# Mutating a minibinder against ClpS

The target was the ATP-dependent Clp protease adapter protein ClpS from Pseudobdellovibrionaceae.

Target sequence: MTRTGIETEDQIQEQTTKPKMFVVFVHNDPVTPRGFVVEVLTRYFQKNAEQATQIMMTAHTQGMGAVGVYTLEIAETRSSIANQYAREQGFPLHFSVQEEDQK

Starting minibinder sequence: DELLRYLKRFQKMVREAEEKLKKGEDLEELLLDIDWAISKLDDFEKRIEREQEKGEIEDEEEAEEIKKEAAKLKKKLKEMKKEVERRLQ

Backbone model:
């Protein structure tokens, strides 16, 4: 092993990271009905009624609410489909994807 | 006009709530829908007022009429809420 000196305890331990994960946020909007928000969260993000209510309340009070944490592929696919469905139904309901903070 | 579009969506929301009340089905869910709509109308009125104070409204007469209509919708929702609550007693 010619590189044992480069793999110091600091490098190895500090640099082990979890796989990158992404948060989906639902954004507060002025007009989307409660039942539609629950439908979308249930259908595309597998939330039950209690979870959907809590997420909606957070978005209402804070501007956005965390829907869940997913891999990039899942976060992007579900958000894209949910946004498309919302637009097709004429609502401004919006889901965004943001990389989860690494600490 | 974005404000008028939002008002029309609220009008539809209230009509749908009225229909659900007439059918008398899922009254507990209807109560949640009514509270949600009231909250959104309150925010809508406040948004218009903030935009008026900042000089961002092009047609002040239209904005005032929209606020007046939003207040009427909110009053109607509050009356429906009382009736739903009475039926759930």
């Amino acid at each position: 092993m010619t590189r044992t000196g480069i793999e110091t305890e600091d490098q190895i331990q500090e640099q082990t990271t979890k796989p990158k994960m992404f948060v989906v946020f639902v954004h507060n909007d002025p007009v989307t009905p409660r039942g539609f928000v629950v439908e979308v969260l249930t259908r595309y993000f597998q939330k039950n009624a209690e979870q959907a209510t809590q997420i909606m309340m957070t978005a209402h009070t804070q501007g956005m609410g965390a829907v869940g944490v997913y891999t990039l592929e899942i976060a992007e696919t579900r958000s894209s489909i949910a946004n498309q469905y919302a637009r097709e139904q004429g609502f401004p309901l919006h889901f965004s994807v943001q990389e989860e903070d690494q600490k | 006009d974005e404000l008028l579009r939002y008002l029309k969506r609220f009008q539809k929301m209230v009509r749908e709530a009225e229909e659900k009340l007439k059918k008398g089905e899922d009254l507990e869910e209807l109560l949640l829908d009514i509270d949600w709509a009231i909250s959104k109308l309150d925010d809508f009125e406040k948004r218009i007022e903030r935009e008026q104070e900042k000089g961002e409204i092009e047609d002040e007469e239209e904005a005032e009429e929209i606020k007046k209509e939003a207040a009427k919708l909110k009053k109607k929702l509050k009356e429906m809420k009382k009736e739903v609550e009475r039926r759930l007693q």

All structures and outcomes here were computed rather than measured, with each effect judged by comparing the scores of predicted interfaces.

## p.Asp43Leu

Asp43, in the binder's second helix, only grazed the target's His60. Replacing it with leucine gave a variant far inferior by the score to the starting design, which stayed the baseline. No reliable pose emerged. Such a marginal contact does not explain the loss, though the negative charge may have mattered.

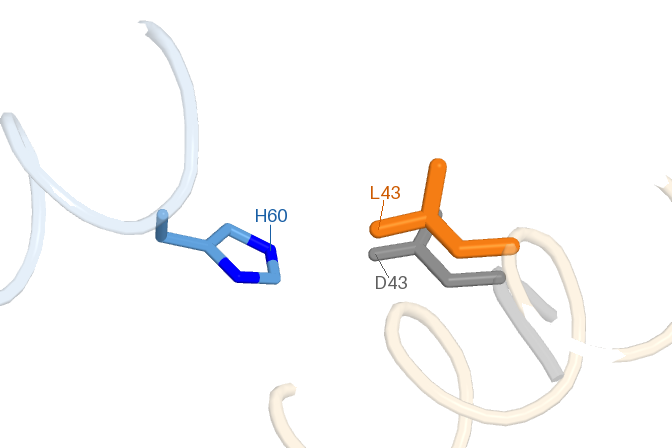
Close-up of p.Asp43Leu, with the old side chain in gray, the new one in orange and the target's His60 in blue. These views use one predicted model apiece and draw its polar contacts as dashes; the text counts only contacts that most of the models share.

## p.Tyr6Trp and p.Leu32Gln

In the binder's first helix, Tyr6 rested on the target's Pro30 and Val31, while Leu32 in the second lay against target Arg34. With tryptophan and glutamine in their places, the design was much inferior by the score and could not be placed with confidence. The bigger ring may have fitted poorly, or glutamine may have weakened a nonpolar contact, but the two effects could not be separated.

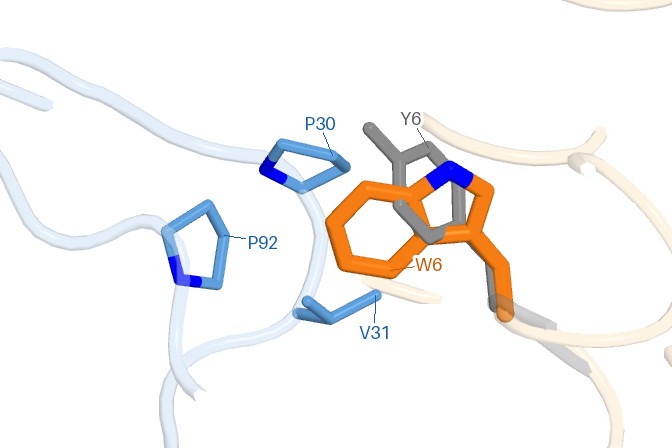
The p.Tyr6Trp site near target Pro30, Val31 and Pro92, with the variant laid onto the baseline pose.

## p.Asp33Gln

The binder's Asp33, in helix 2, formed a salt bridge with target Arg34. By the score, glutamine here was greatly inferior, and the pose became uncertain. An amide can still form hydrogen bonds but cannot offset arginine's positive charge, so the charge pairing was probably important.

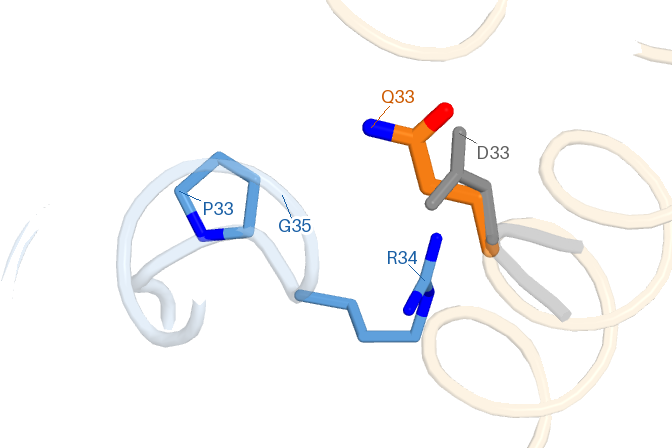
Overlay of p.Asp33Gln on the baseline pose, with target Pro33, Arg34 and Gly35.

## p.Glu29Arg

One helical turn earlier, the binder's Glu29 also made a salt bridge with target Arg34. Reversing its charge with arginine proved far inferior by the score, and the starting design remained the baseline. The prediction offered no dependable pose. The likely cause was that an attraction to Arg34 had become a repulsion.

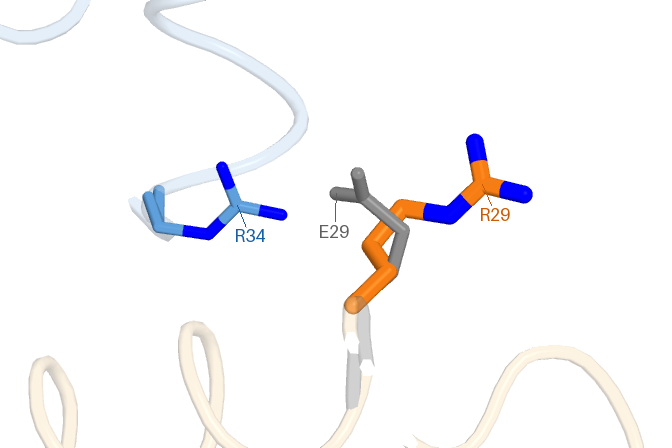
The p.Glu29Arg variant superimposed on the baseline pose beside target Arg34.

## p.Arg9Leu and p.Met13Phe

These mutations both fell in binder helix 1. Arg9 had leaned on target Val31 and hydrogen-bonded to the backbone of Gly90, while Met13 had touched target Val31 and Pro33. The variant was superior by the score and became the baseline, carrying both mutations forward.

Leu9 gave up the hydrogen bond but kept Val31 and reached the target's Phe91, and Phe13 settled against Pro33 alone. Elsewhere, binder Trp36 gained contact with target Met57, and binder Lys40 with target Pro30. Nonpolar side chains plausibly suited these hydrophobic loop residues, although neither mutation could be credited on its own.

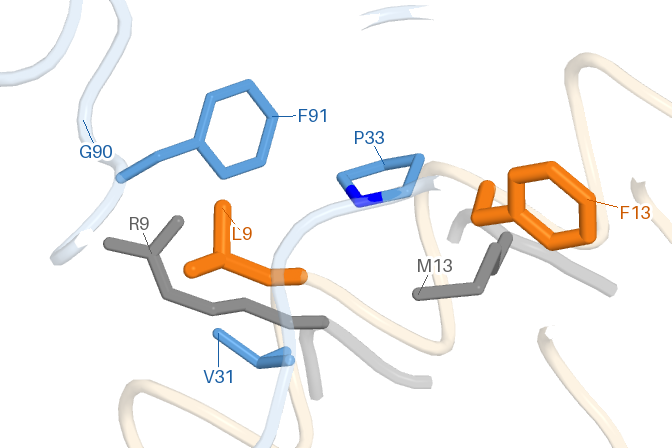
Close-up of p.Arg9Leu and p.Met13Phe with target Val31, Pro33, Gly90 and Phe91.

## p.Asp43Gln

The binder's Asp43, still only brushing target His60, was changed to glutamine. The result was far inferior to the new baseline by the score. Yet Gln43 lay against His60 and hydrogen-bonded to its side chain and backbone, as well as to target Asn28. These contacts do not account for the result, a reminder that added hydrogen bonds in a model need not mean a better design.

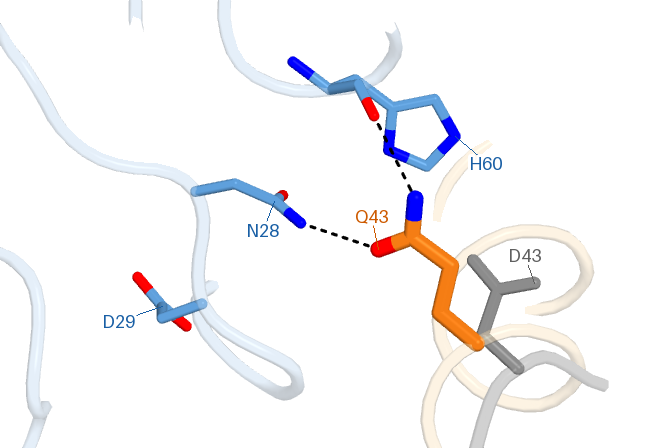
The p.Asp43Gln site with target Asn28, Asp29 and His60.

## p.Arg47Ala

Arg47, further along binder helix 2, made only glancing contact with target Pro30. Trimming it to alanine left the design much inferior by the score. Ala47 had no consistent contact with the target, but so little was lost that the cause is unclear. One possibility is that arginine had steadied its own helix by pairing with nearby acidic residues.

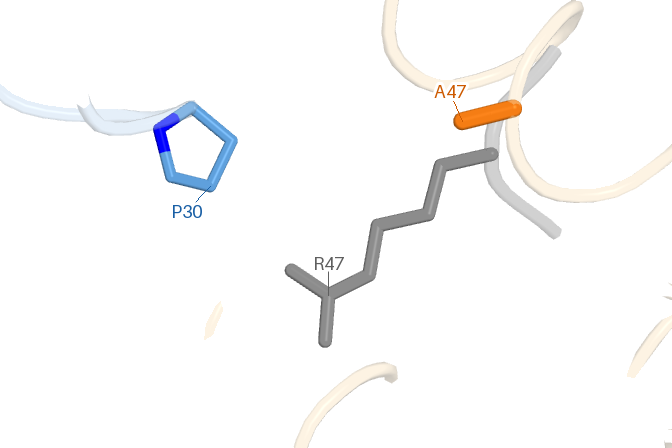
Close-up of p.Arg47Ala alongside target Pro30.

## p.Phe10Met

Phe10 in binder helix 1 sat against target Val31. Methionine kept the position nonpolar, and the variant was greatly inferior by the score, with no trustworthy pose. A flexible chain may have been a poor substitute for the broad, rigid face of an aromatic ring.

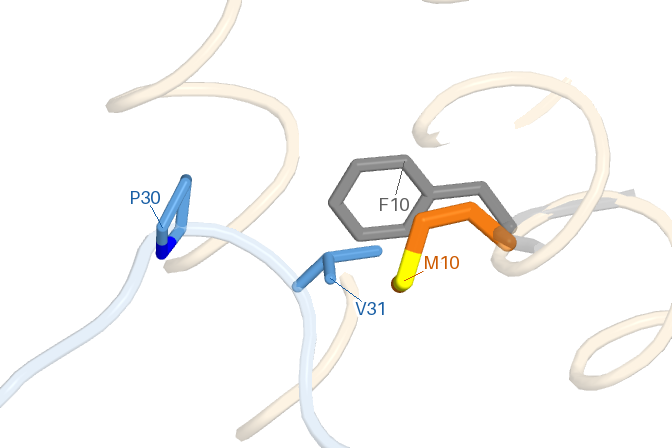
The p.Phe10Met variant laid onto the baseline pose near target Pro30 and Val31.

## p.Tyr6Phe and p.Leu9Asn

In this baseline, binder Tyr6 touched target Pro30, Val31 and Pro92, and binder Leu9 touched Val31 and Phe91. One mutation removed the tyrosine hydroxyl, and the other swapped leucine for a polar amide. Together they were far inferior by the score, and the binder's placement was unresolved. Asparagine would be expected to suit that hydrophobic patch poorly, but the missing hydroxyl could also have contributed.

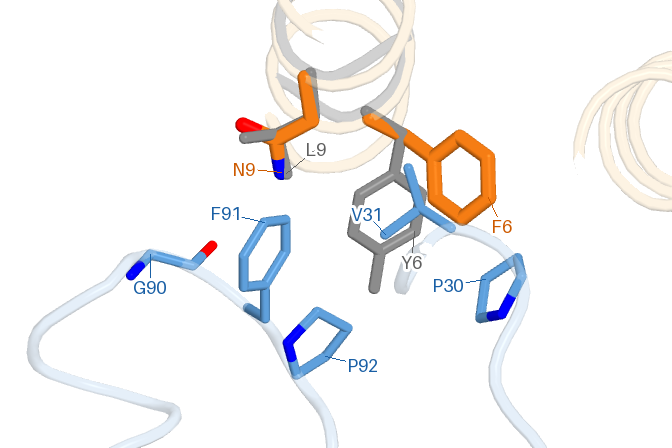
Overlay of p.Leu9Asn and p.Tyr6Phe on the baseline pose, with target Pro30, Val31, Gly90, Phe91 and Pro92.

## p.Phe10Leu

Leucine was next to replace the binder's Phe10, the ring resting on target Val31. By the score, this variant was much inferior to the baseline. The binder adopted a different pose, in which Leu10 made no lasting contact with the target. Together with the methionine result, this suggested that the position needed a particular size or shape as well as hydrophobicity.

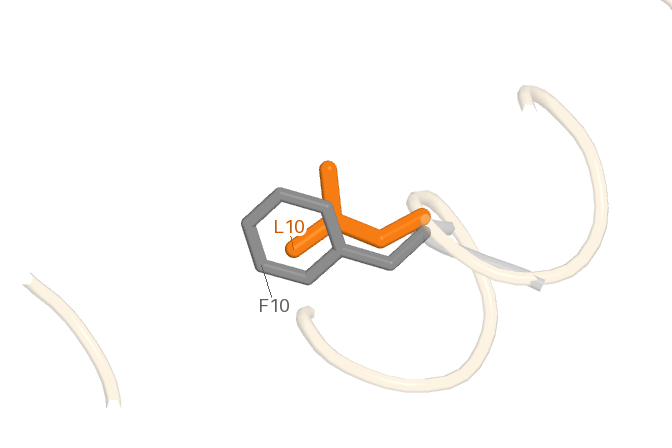
Close-up of p.Phe10Leu with the old binder laid onto the new pose, where no target residue is near enough to draw.

## p.Tyr6Arg and p.Phe10Pro

This variant exchanged both Tyr6 and Phe10 of the binder, which shared target Val31, with Tyr6 also reaching Pro30 and Pro92. It came out far inferior by the score and lacked a reliable pose. Proline has no backbone amide hydrogen and tends to disrupt helices, while arginine brought charge to a nonpolar contact. Either could have been responsible.

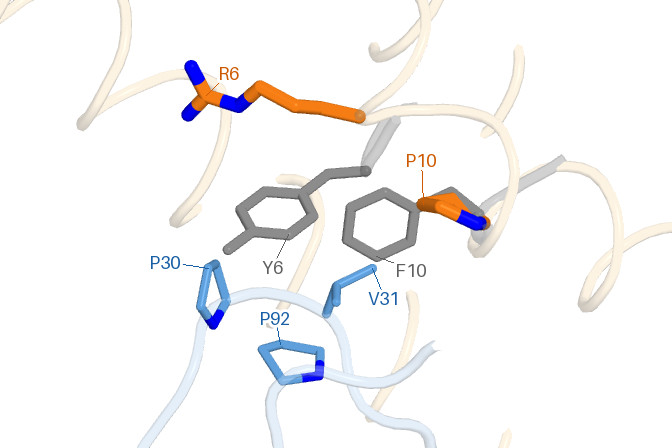
The p.Tyr6Arg and p.Phe10Pro variant superimposed on the baseline pose, with target Pro30, Val31 and Pro92.

## p.Lys12Arg

Lys12, in binder helix 1, had no persistent contact with the target. Arginine preserved its positive charge, and the variant was superior by the score, so the mutation joined Leu9 and Phe13 in the baseline.

Arg12 hydrogen-bonded to the backbone of target Gln89 and lay against Phe91. Arginine reaches a little further than lysine and ends in a flat guanidinium group, which can donate hydrogen bonds and sit against an aromatic ring. That geometry probably let an idle position join the interface.

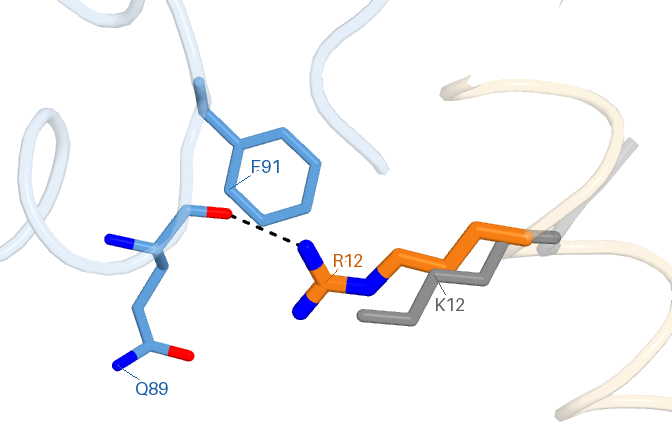
Close-up of p.Lys12Arg with target Gln89 and Phe91.

## p.Phe10Ile

On the updated baseline, isoleucine took the place of binder Phe10 next to target Val31. The variant was greatly inferior by the score, and its pose was uncertain. Isoleucine branches close to the backbone, which can be awkward in a helix. Since methionine and leucine had also fared badly, however, loss of the ring was the simpler inference.

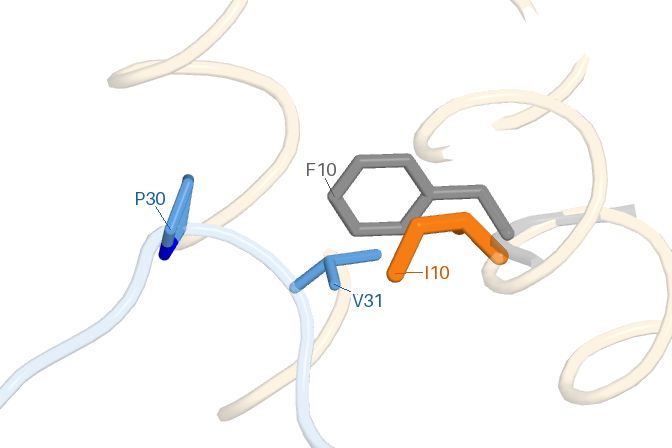
Overlay of p.Phe10Ile on the baseline pose beside target Pro30 and Val31.

## p.Lys40Leu

Lys40, in binder helix 2, hydrogen-bonded to target Asn28 and the backbone of Asp29, and also touched Pro30. A leucine here was superior by the score and was kept in the baseline.

Leu40 lost those hydrogen bonds and instead nestled against target Pro30 and Val31. Holding a charged amine at an interface carries a cost in stripping away water, which hydrogen bonds may not repay. Leucine likely avoided that cost while extending the nonpolar cover over a loop already contacted by binder helix 1.

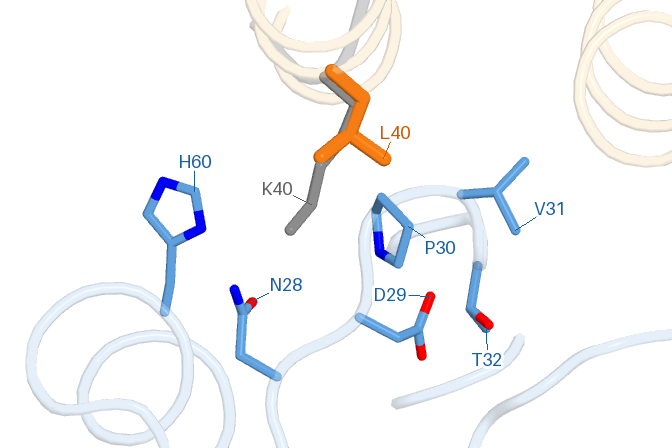
The p.Lys40Leu site with target Asn28, Asp29, Pro30, Val31, Thr32 and His60.

## p.Tyr6Phe and p.Asp43Gln

Binder Tyr6, lying on target Pro30 and Val31, became phenylalanine, while binder Asp43, at the fringe of target His60, became glutamine. By the score the pair was far inferior, and no dependable pose was found. Glutamine alone had already been costly on an earlier baseline, so this variant said little about the tyrosine hydroxyl.

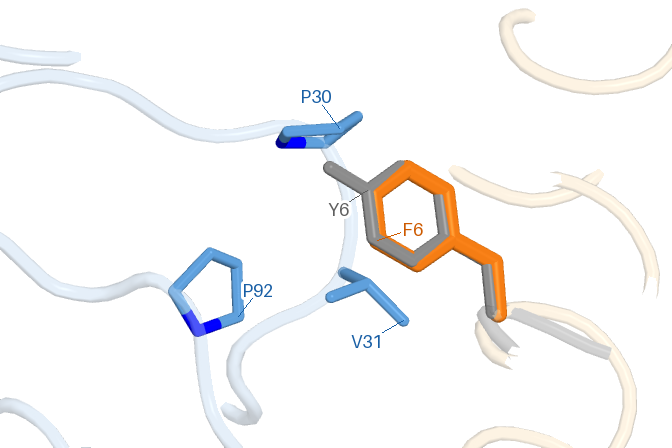
The p.Tyr6Phe site near target Pro30, Val31 and Pro92, with the variant laid onto the baseline pose.

## p.Leu32Met

The binder's Leu32 rested against target Arg34, close to the acidic binder residues Glu29 and Asp33. Substituting methionine made the design much inferior by the score and left its placement in doubt. Leucine's compact, branched shape may have supported the arginine side chain in a way that unbranched methionine, and perhaps the earlier glutamine, could not.

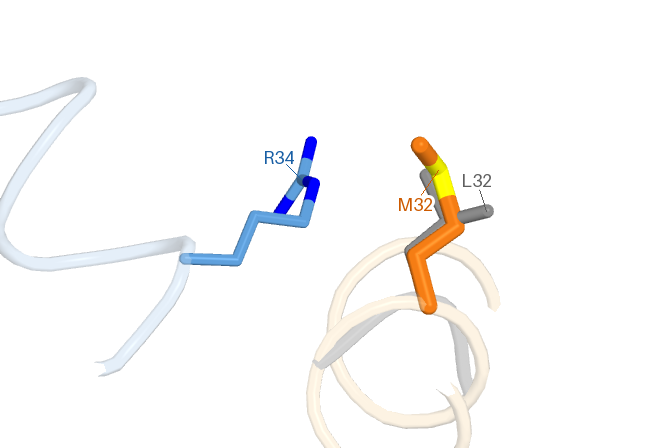
The p.Leu32Met variant superimposed on the baseline pose next to target Arg34.

## p.Asp43Gln with Arg12 and Leu40 in place

Glutamine again replaced binder Asp43, which still only skimmed target His60. This variant, too, was far inferior by the score. Gln43 now made just the same faint contact, so the interface offered no explanation. Every substitution at this position had removed a negative charge, hinting at a role in longer-range electrostatics or within the binder itself.

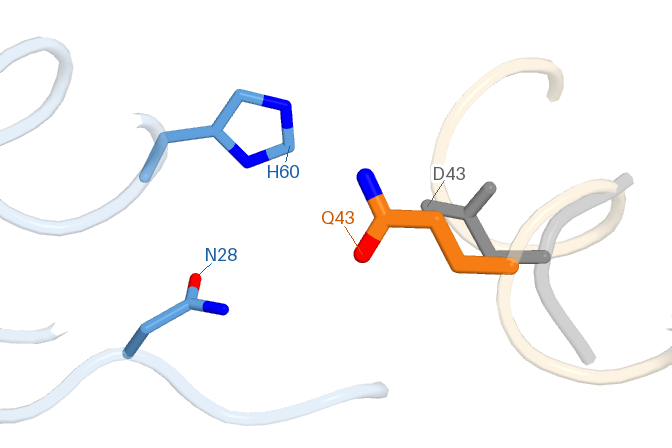
Close-up of p.Asp43Gln with target Asn28 and His60.

## p.Ser39Tyr

Ser39, in binder helix 2, had hydrogen-bonded to target His60 in the starting design but scarcely reached it in this baseline. Tyrosine was greatly inferior by the score and was not kept. With no reliable pose to inspect, the best guess is that the large ring lacked room near His60.

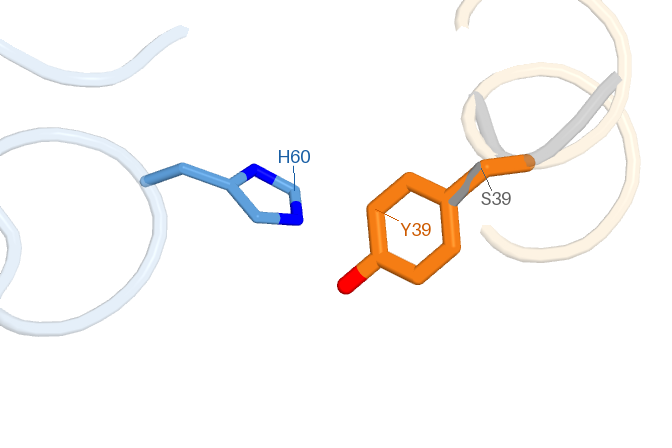
Overlay of p.Ser39Tyr on the baseline pose beside target His60.

## The design with p.Arg9Leu, p.Lys12Arg, p.Met13Phe and p.Lys40Leu

The best design carried these four mutations. It was far superior to the starting design by the score, and its interface was predicted with confidence.

Final sequence: DELLRYLKLFQRFVREAEEKLKKGEDLEELLLDIDWAISLLDDFEKRIEREQEKGEIEDEEEAEEIKKEAAKLKKKLKEMKKEVERRLQ

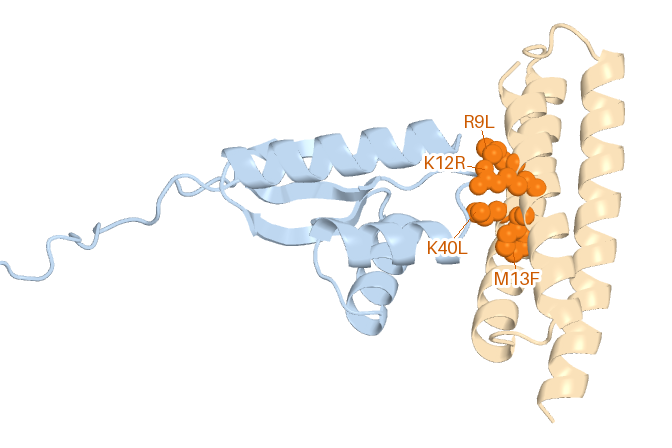
The whole final complex, with the target in pale blue, the binder in pale orange and the side chains that differ from the start as orange spheres.

## What ClpS wants from a binder

The predictions favored nonpolar cover for the target loop running from Pro30 to Pro33. Binder Tyr6 and Leu40 lay over Pro30 and Val31, Phe10 met Val31, and Phe13 met Pro33. Position 10 appeared to need its aromatic ring. Binder Leu9 spanned from Val31 to the target's Gly90 and Phe91, while Arg12 touched Phe91 and hydrogen-bonded to the backbone of target Gln89.

Around target Arg34, the favored arrangement was acidic side chains at binder positions 29 and 33, with leucine at 32. Asp33 also hydrogen-bonded to the backbone of target Gly35. Binder Trp36 hydrogen-bonded to the backbone of target Thr32 and contacted Pro33, Arg34, Met56, Met57 and His60. It was never mutated, so its importance is inferred from the modelled structure alone.

The predictions argued against neutralizing or reversing the charges facing target Arg34, exchanging binder Phe10 or Leu32 for merely similar hydrophobic residues, and putting a bulky ring at position 39. They also favored keeping the binder's Asp43 and Arg47, even though both hardly met the target.